Engineer: The target is the phage antirepressor KilAC domain-containing protein from Escherichia coli, possibly just one domain of it.

Target sequence: MARRNHSDYVYTLKQAARLVGYHEHEFIDLLIERGILYQVCLTLYPKAKYLQEKLFIIMTDENQVNHSFVTDKGLTYLKGAL

Starting antibody Fv: VH: QVQLVQSGAEVKKPGASVKVSCKASGYEIEDEPVNWMRQAPGQGLEWMGWIFLLVGKKTYADKFQGRVTFTLDTSISTAYMELSRLRSDDTAVYYCARFGEDSPDDRGGYWGQGTLVTVSS VL: DVVMTQSPLSLPVTLGQPASISCRSSQSLLKNHLRIQLHWYLQKPGQSPQLLIYLVSNLHSGVPDRFSGSGSGTDFTLKISRVEAEDVGVYYCMQDTRSPYTFGQGTKLEIK

Backbone model:
């Protein structure tokens, strides 16, 4: 679980999928189909408006690889939208 | 409507540089990768790399590393590709593109009209 | 680099007949929980390439349903159920899963 502190909970796509009620592949496919996520090379990115609304955030690991995470706000949105 | 409009044809001598522009309308150009491709006369398509300003990344295909530079000017919604130390085998039509998938609110696969760059003595 | 190999490179077809174009990647385009990023483009004479099919099998908006795509792993196919005059041009497969992104050599479709 990609926890930070209690005020800044973020979830991996796998964790978010489980919490919304999907297998990871189904969740990713659905988010791409709905235009919420898209794939650039080997990385899944949220469309810019979902970053701007703070439904997702991007974190960079030690190898300079970006990863997309769902926020608490994002999780609530996805539970209602999916 | 998403549209990518490129600068006009150029004729250059070997050793010079060329800077091709790609103006976007219908979306914020920094929000998605801008891909650059080229196509030599009678040949196939070759990817040169992309710039994705939202996440602060650029990628150059190894073949062009050290000779090509991608930049964006967001104030005029324009991407640039600059290729230096031109050779005759750099003669090609250069394209910018926004890749991507279709979704209910958007379409993928927008390409500029192409810019012919001719390199000759 | 992932080499994309198309077959055939020249495809003369009688109007109204089916056509099939093969695309093979030198490496599997499967990667964990990610979509296979294999796409098909048509470049009509004098034009920029236009997207036909994205993510193996999805028709781009406005593309007639006589076009279809299939495949997985390393082997991919574009099919046209009934070729029309407007289908003339060069067809390219392209992968953008692995850097550098690579195109097939192109298949020139012509009416006999």

What is the site like?

Analyst: It spans helices, strands and loops, mixing hydrophobic and charged residues. All structures and outcomes here are computed predictions, unverified by measurement. HC and LC mark the binder's heavy and light chains, each numbered sequentially.

Engineer: The first trial is LC T97Q in CDR-L3, where threonine grazes target C41 and L42. Would it be expected to raise or lower binding?

Analyst: Neither, most likely. Glutamine rests against target L42 without evident benefit. The parent sequence, our best so far, stays.

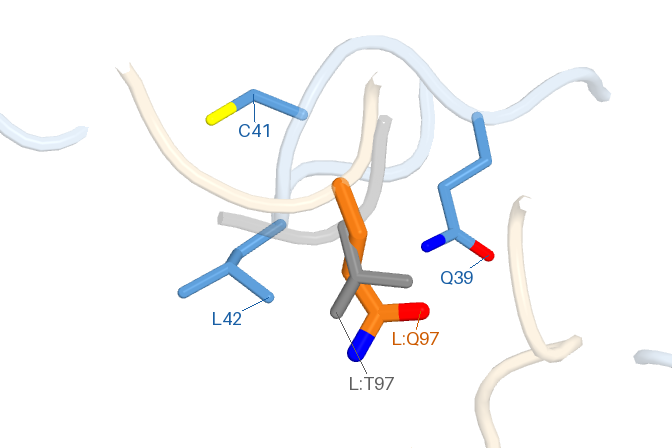
LC T97Q near target Q39, C41 and L42, with the old side chain gray, the new orange and the target's residues blue. Only one of the repeated predictions is pictured each time, with dashes for its possible hydrogen bonds; the text goes by what most predictions agree on, which may be fewer bonds.

Engineer: LC L34 in CDR-L1 contacts target Q39, L42 and L44, while LC R98 in CDR-L3 brushes C41. With L34S and R98W, is the binder predicted to become less sticky?

Analyst: Yes, far less sticky, by prediction. No reliable pose emerges. Losing leucine's packing may be responsible, but so may the bulky tryptophan.

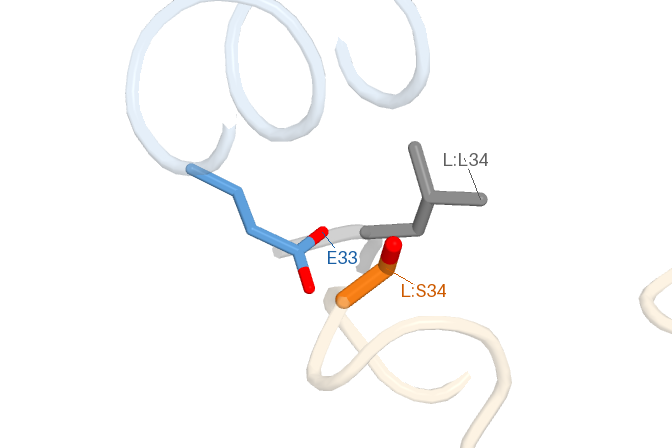
LC L34S with target E33, the old binder overlaid on the new pose.

Engineer: Is modelled binding preserved, improved or reduced following LC R98V alone, at that glancing contact with target C41?

Analyst: Predicted to improve, so this becomes the parent sequence. Valine also only brushes C41, and LC R35 loses its backbone hydrogen bond to target Q39. Shedding bulk or charge may help, but the contacts don't explain the gain.

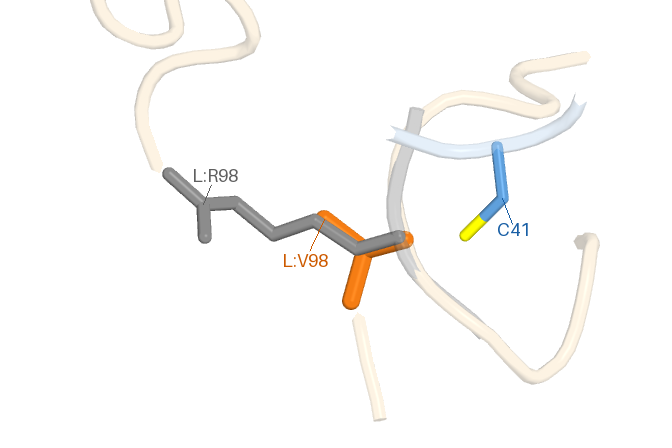
LC R98V beside target C41.

Engineer: LC H33 in CDR-L1 touches target E24 and H25 in the starting design, but has no steady contact now. Give me a call on H33G: keep, cut or indifferent?

Analyst: Indifferent; predicted binding is flat, and histidine stays. Glycine finds no steady partner either, so there is probably little to lose.

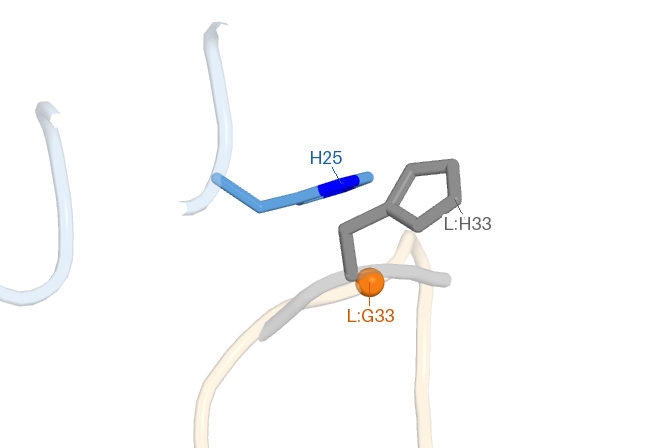
LC H33G near target H25.

Engineer: What would you anticipate from LC L34S with LC T97N? The leucine lies against target Q39, L42 and L44, and the threonine skims C41 and L42.

Analyst: A steep predicted decline, with no dependable pose. Both L34S variants fare badly, suggesting that small, polar serine cannot cover the target's leucines, though neither trial isolates it.

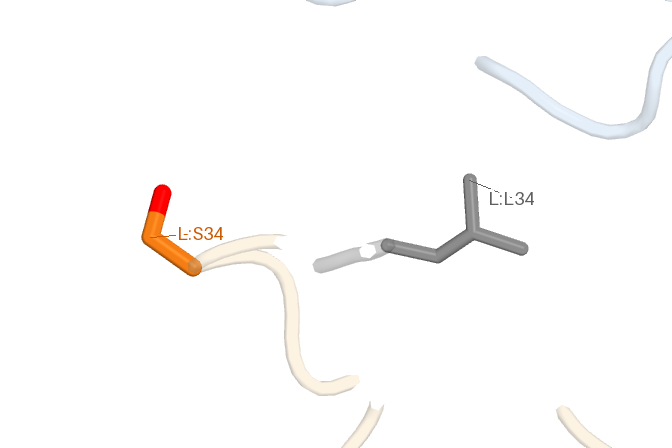
LC L34S, with the old binder overlaid on the new pose.

Engineer: With LC V98 in place, LC T97 still grazes target C41 and L42. Would T97Q now be expected to raise or lower binding?

Analyst: Lower it, by prediction. Glutamine only skims those residues, and LC Q37 loses a hydrogen bond to the target's C41 backbone. The same mutation is neutral beside LC R98, so its effect seems to depend on its neighbor.

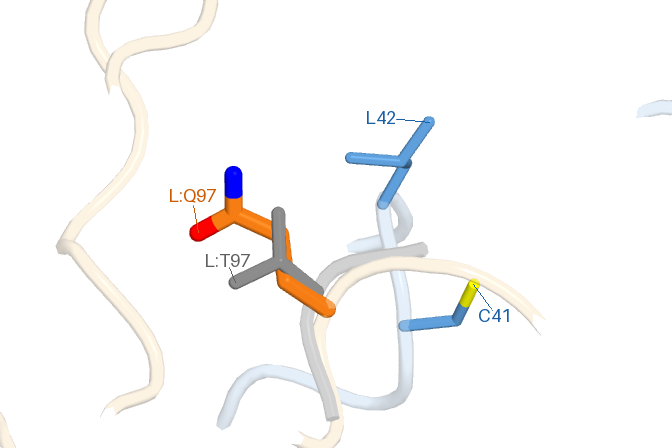
LC T97Q beside target C41 and L42.

Engineer: Is LC T97A, shortening that same lightly touching threonine, expected to make the binder less sticky?

Analyst: Yes, it is predicted to be much less sticky. Alanine keeps the faint contacts with target C41 and L42, so they don't explain it. Threonine's branched, hydroxyl-bearing side chain may help shape the loop.

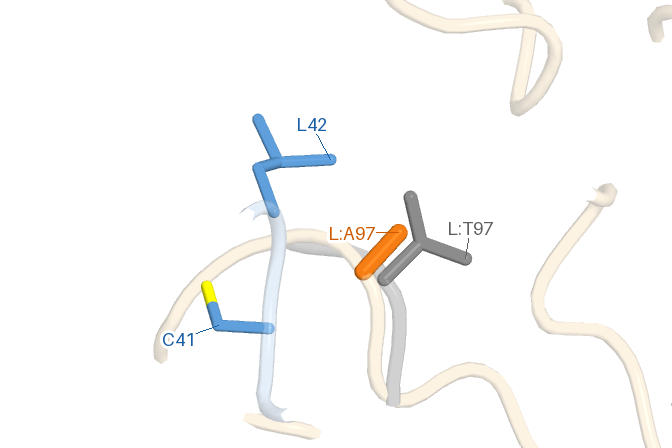
LC T97A beside target C41 and L42.

Engineer: HC W50 in CDR-H2 sits against target V40. Is computed binding preserved, improved or reduced following W50Y?

Analyst: Preserved, in the prediction, and tryptophan stays. Tyrosine still covers V40, so either ring seems adequate, although HC K57 loses its hydrogen bond to target Q64 and HC E101 its contact with target I32.

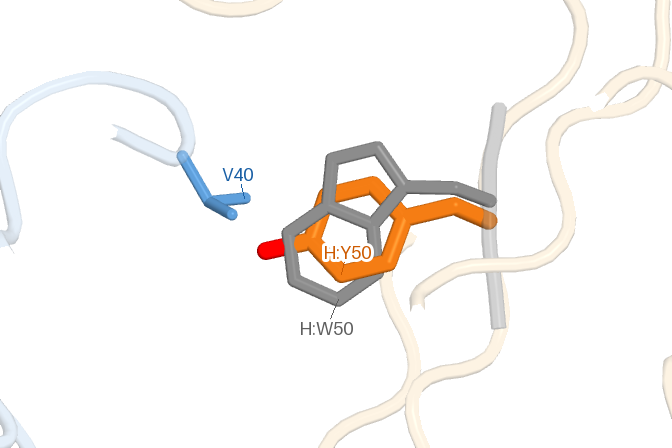
HC W50Y beside target V40.

Engineer: HC L54, also in CDR-H2, leans on target A48 and L51. Keep, cut or indifferent on L54E?

Analyst: Cut; predicted binding worsens sharply. The pose becomes uncertain. A carboxylate probably suits this nonpolar helical patch poorly, since it must shed water without gaining a partner.

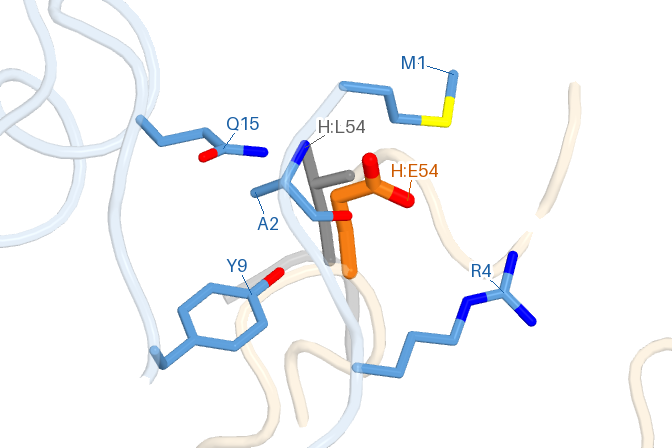
HC L54E with target M1, A2, R4, Y9 and Q15, the old binder overlaid on the new pose.

Engineer: HC F52 in CDR-H2 meets target Y45, and HC D106 in CDR-H3 forms a salt bridge with target K47. What do you anticipate from F52S plus D106E?

Analyst: A large predicted decline. No trustworthy pose shows why. Serine removes an aromatic contact, while glutamate keeps the charge but extends its reach; either could hurt.

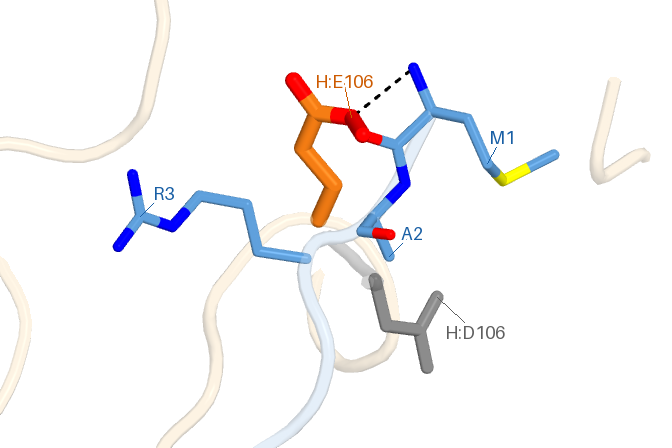
HC D106E with target M1, A2 and R3, the old binder overlaid on the new pose.

Engineer: Would HC F52V alone, replacing the ring against target Y45, be predicted to raise or lower binding?

Analyst: Lower it greatly, as modelled. The binder has no convincing placement. Valine is hydrophobic too, so size or ring shape probably matters.

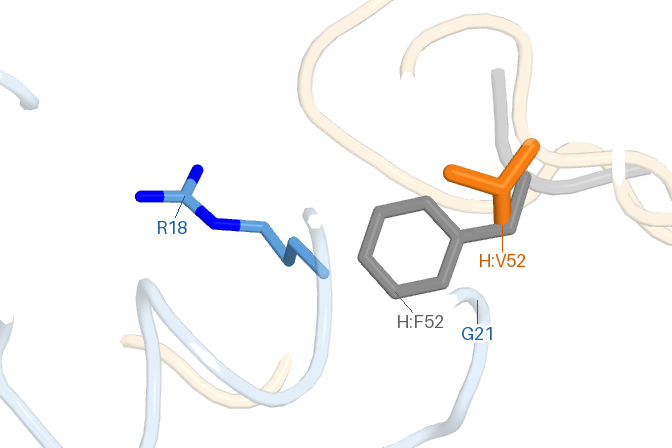
HC F52V with target R18 and G21, the old binder overlaid on the new pose.

Engineer: HC V55 in CDR-H2 touches target Y45, and HC P104 in CDR-H3 touches target R34. With V55Y and P104E, is the binder expected to be less sticky?

Analyst: Yes, less sticky as modelled. Yet tyrosine contacts target Y45, P46, L51 and I58 and hydrogen-bonds to P46's backbone, while glutamate adds a salt bridge to R34. HC D31, E32 and F52 also gain contacts with target Y38. These gains don't explain the decline; crowding or the loss of proline's rigidity might outweigh them.

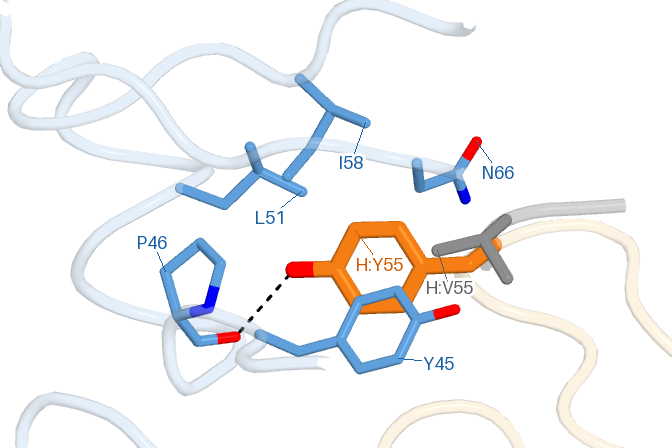
HC V55Y among target Y45, P46, L51, I58 and N66.

Engineer: Back at the phenylalanine against target Y45, is modelled binding preserved, improved or reduced following HC F52L?

Analyst: Greatly reduced, by prediction. Leucine scarcely reaches target Y38 and Y45, and LC Q37 loses its bond to the target's C41 backbone. Together with valine's result, this suggests Y45 favors a flat aromatic partner.

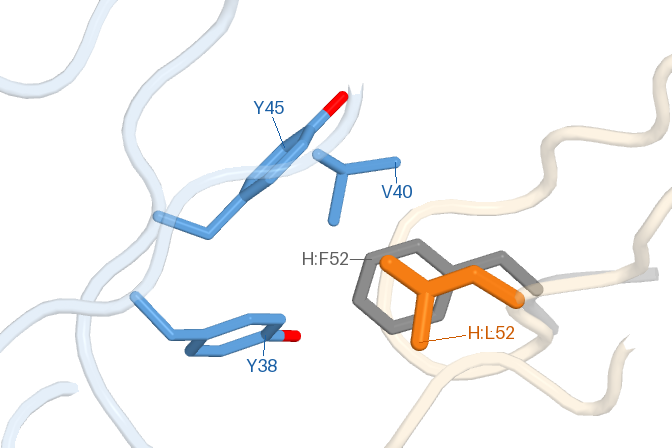
HC F52L near target Y38, V40 and Y45.

Engineer: HC K57 in CDR-H2 hydrogen-bonds to the target's Q64 backbone, while LC H33 lacks a steady partner. Your call on HC K57L with LC H33S?

Analyst: Cut; expected binding is far worse, and the pose is unreliable. Leucine's side chain cannot donate that bond. Since LC H33 tolerates glycine, K57L is the likelier cause, though it isn't tested alone.

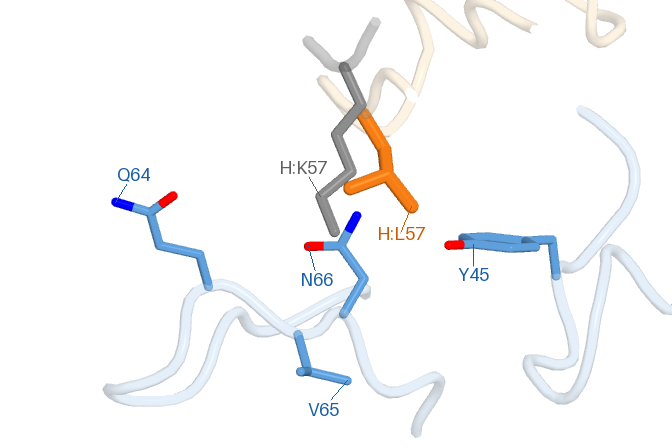
HC K57L near target Y45, Q64, V65 and N66.

Engineer: LC Q37 in CDR-L1 contacts target Q39 and bonds to C41's backbone, while LC V98 brushes C41. What would you anticipate from Q37R with V98L?

Analyst: A predicted improvement, so both join the parent sequence. Arginine still lies against Q39 but lacks the backbone bond, and leucine grazes target L42. HC D31 gains a backbone hydrogen bond to target Y38. Meanwhile HC L54 leaves target A48, and LC R35 loses its salt bridge to target D29 and its contact with I32. The interface may settle differently, but neither mutation can take the credit alone.

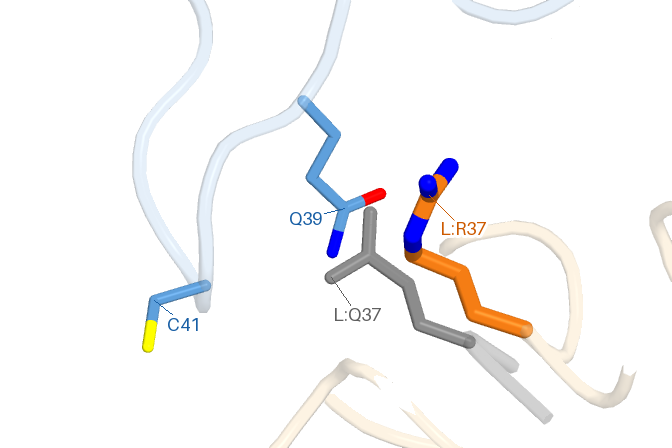
LC Q37R near target Q39 and C41.

Engineer: Which design is best overall?

Analyst: The one carrying LC Q37R and LC R98L relative to the start. Its predicted binding is far better, with moderate confidence in the modelled interface.

Final sequence: VH: QVQLVQSGAEVKKPGASVKVSCKASGYEIEDEPVNWMRQAPGQGLEWMGWIFLLVGKKTYADKFQGRVTFTLDTSISTAYMELSRLRSDDTAVYYCARFGEDSPDDRGGYWGQGTLVTVSS VL: DVVMTQSPLSLPVTLGQPASISCRSSQSLLKNHLRIRLHWYLQKPGQSPQLLIYLVSNLHSGVPDRFSGSGSGTDFTLKISRVEAEDVGVYYCMQDTLSPYTFGQGTKLEIK

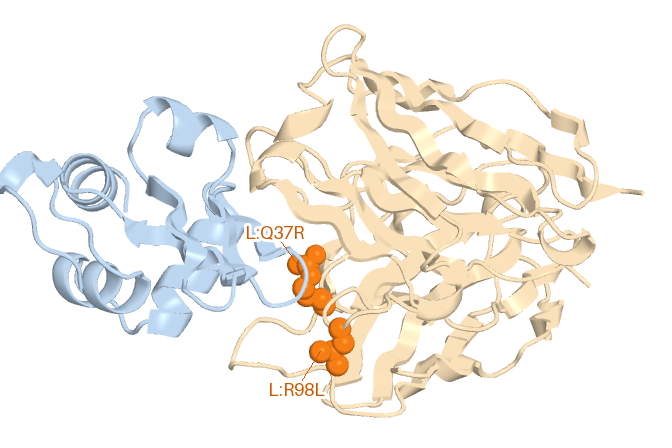
The final complex, with the target pale blue, the binder pale orange and side chains that differ from the start as orange spheres.

Engineer: What does this target want from a binder?

Analyst: The predictions favor aromatic rings against the target's strands: phenylalanine at HC 52 for Y45, and tryptophan or tyrosine at HC 50 for V40. They prefer leucine to glutamate at HC 54, threonine at LC 97, and an aliphatic residue over arginine at LC 98, with leucine alongside LC R37 doing best.

Paired mutations suggest, less firmly, keeping hydrophobic LC L34 against target Q39 and L44, the HC K57 donor for target Q64's backbone, and acidic HC D106, which joins HC E32 around target K47.

The predictions argue against removing the HC F52 ring, putting an acid at HC 54, trimming LC T97 to alanine, or assuming that extra contacts make a better design.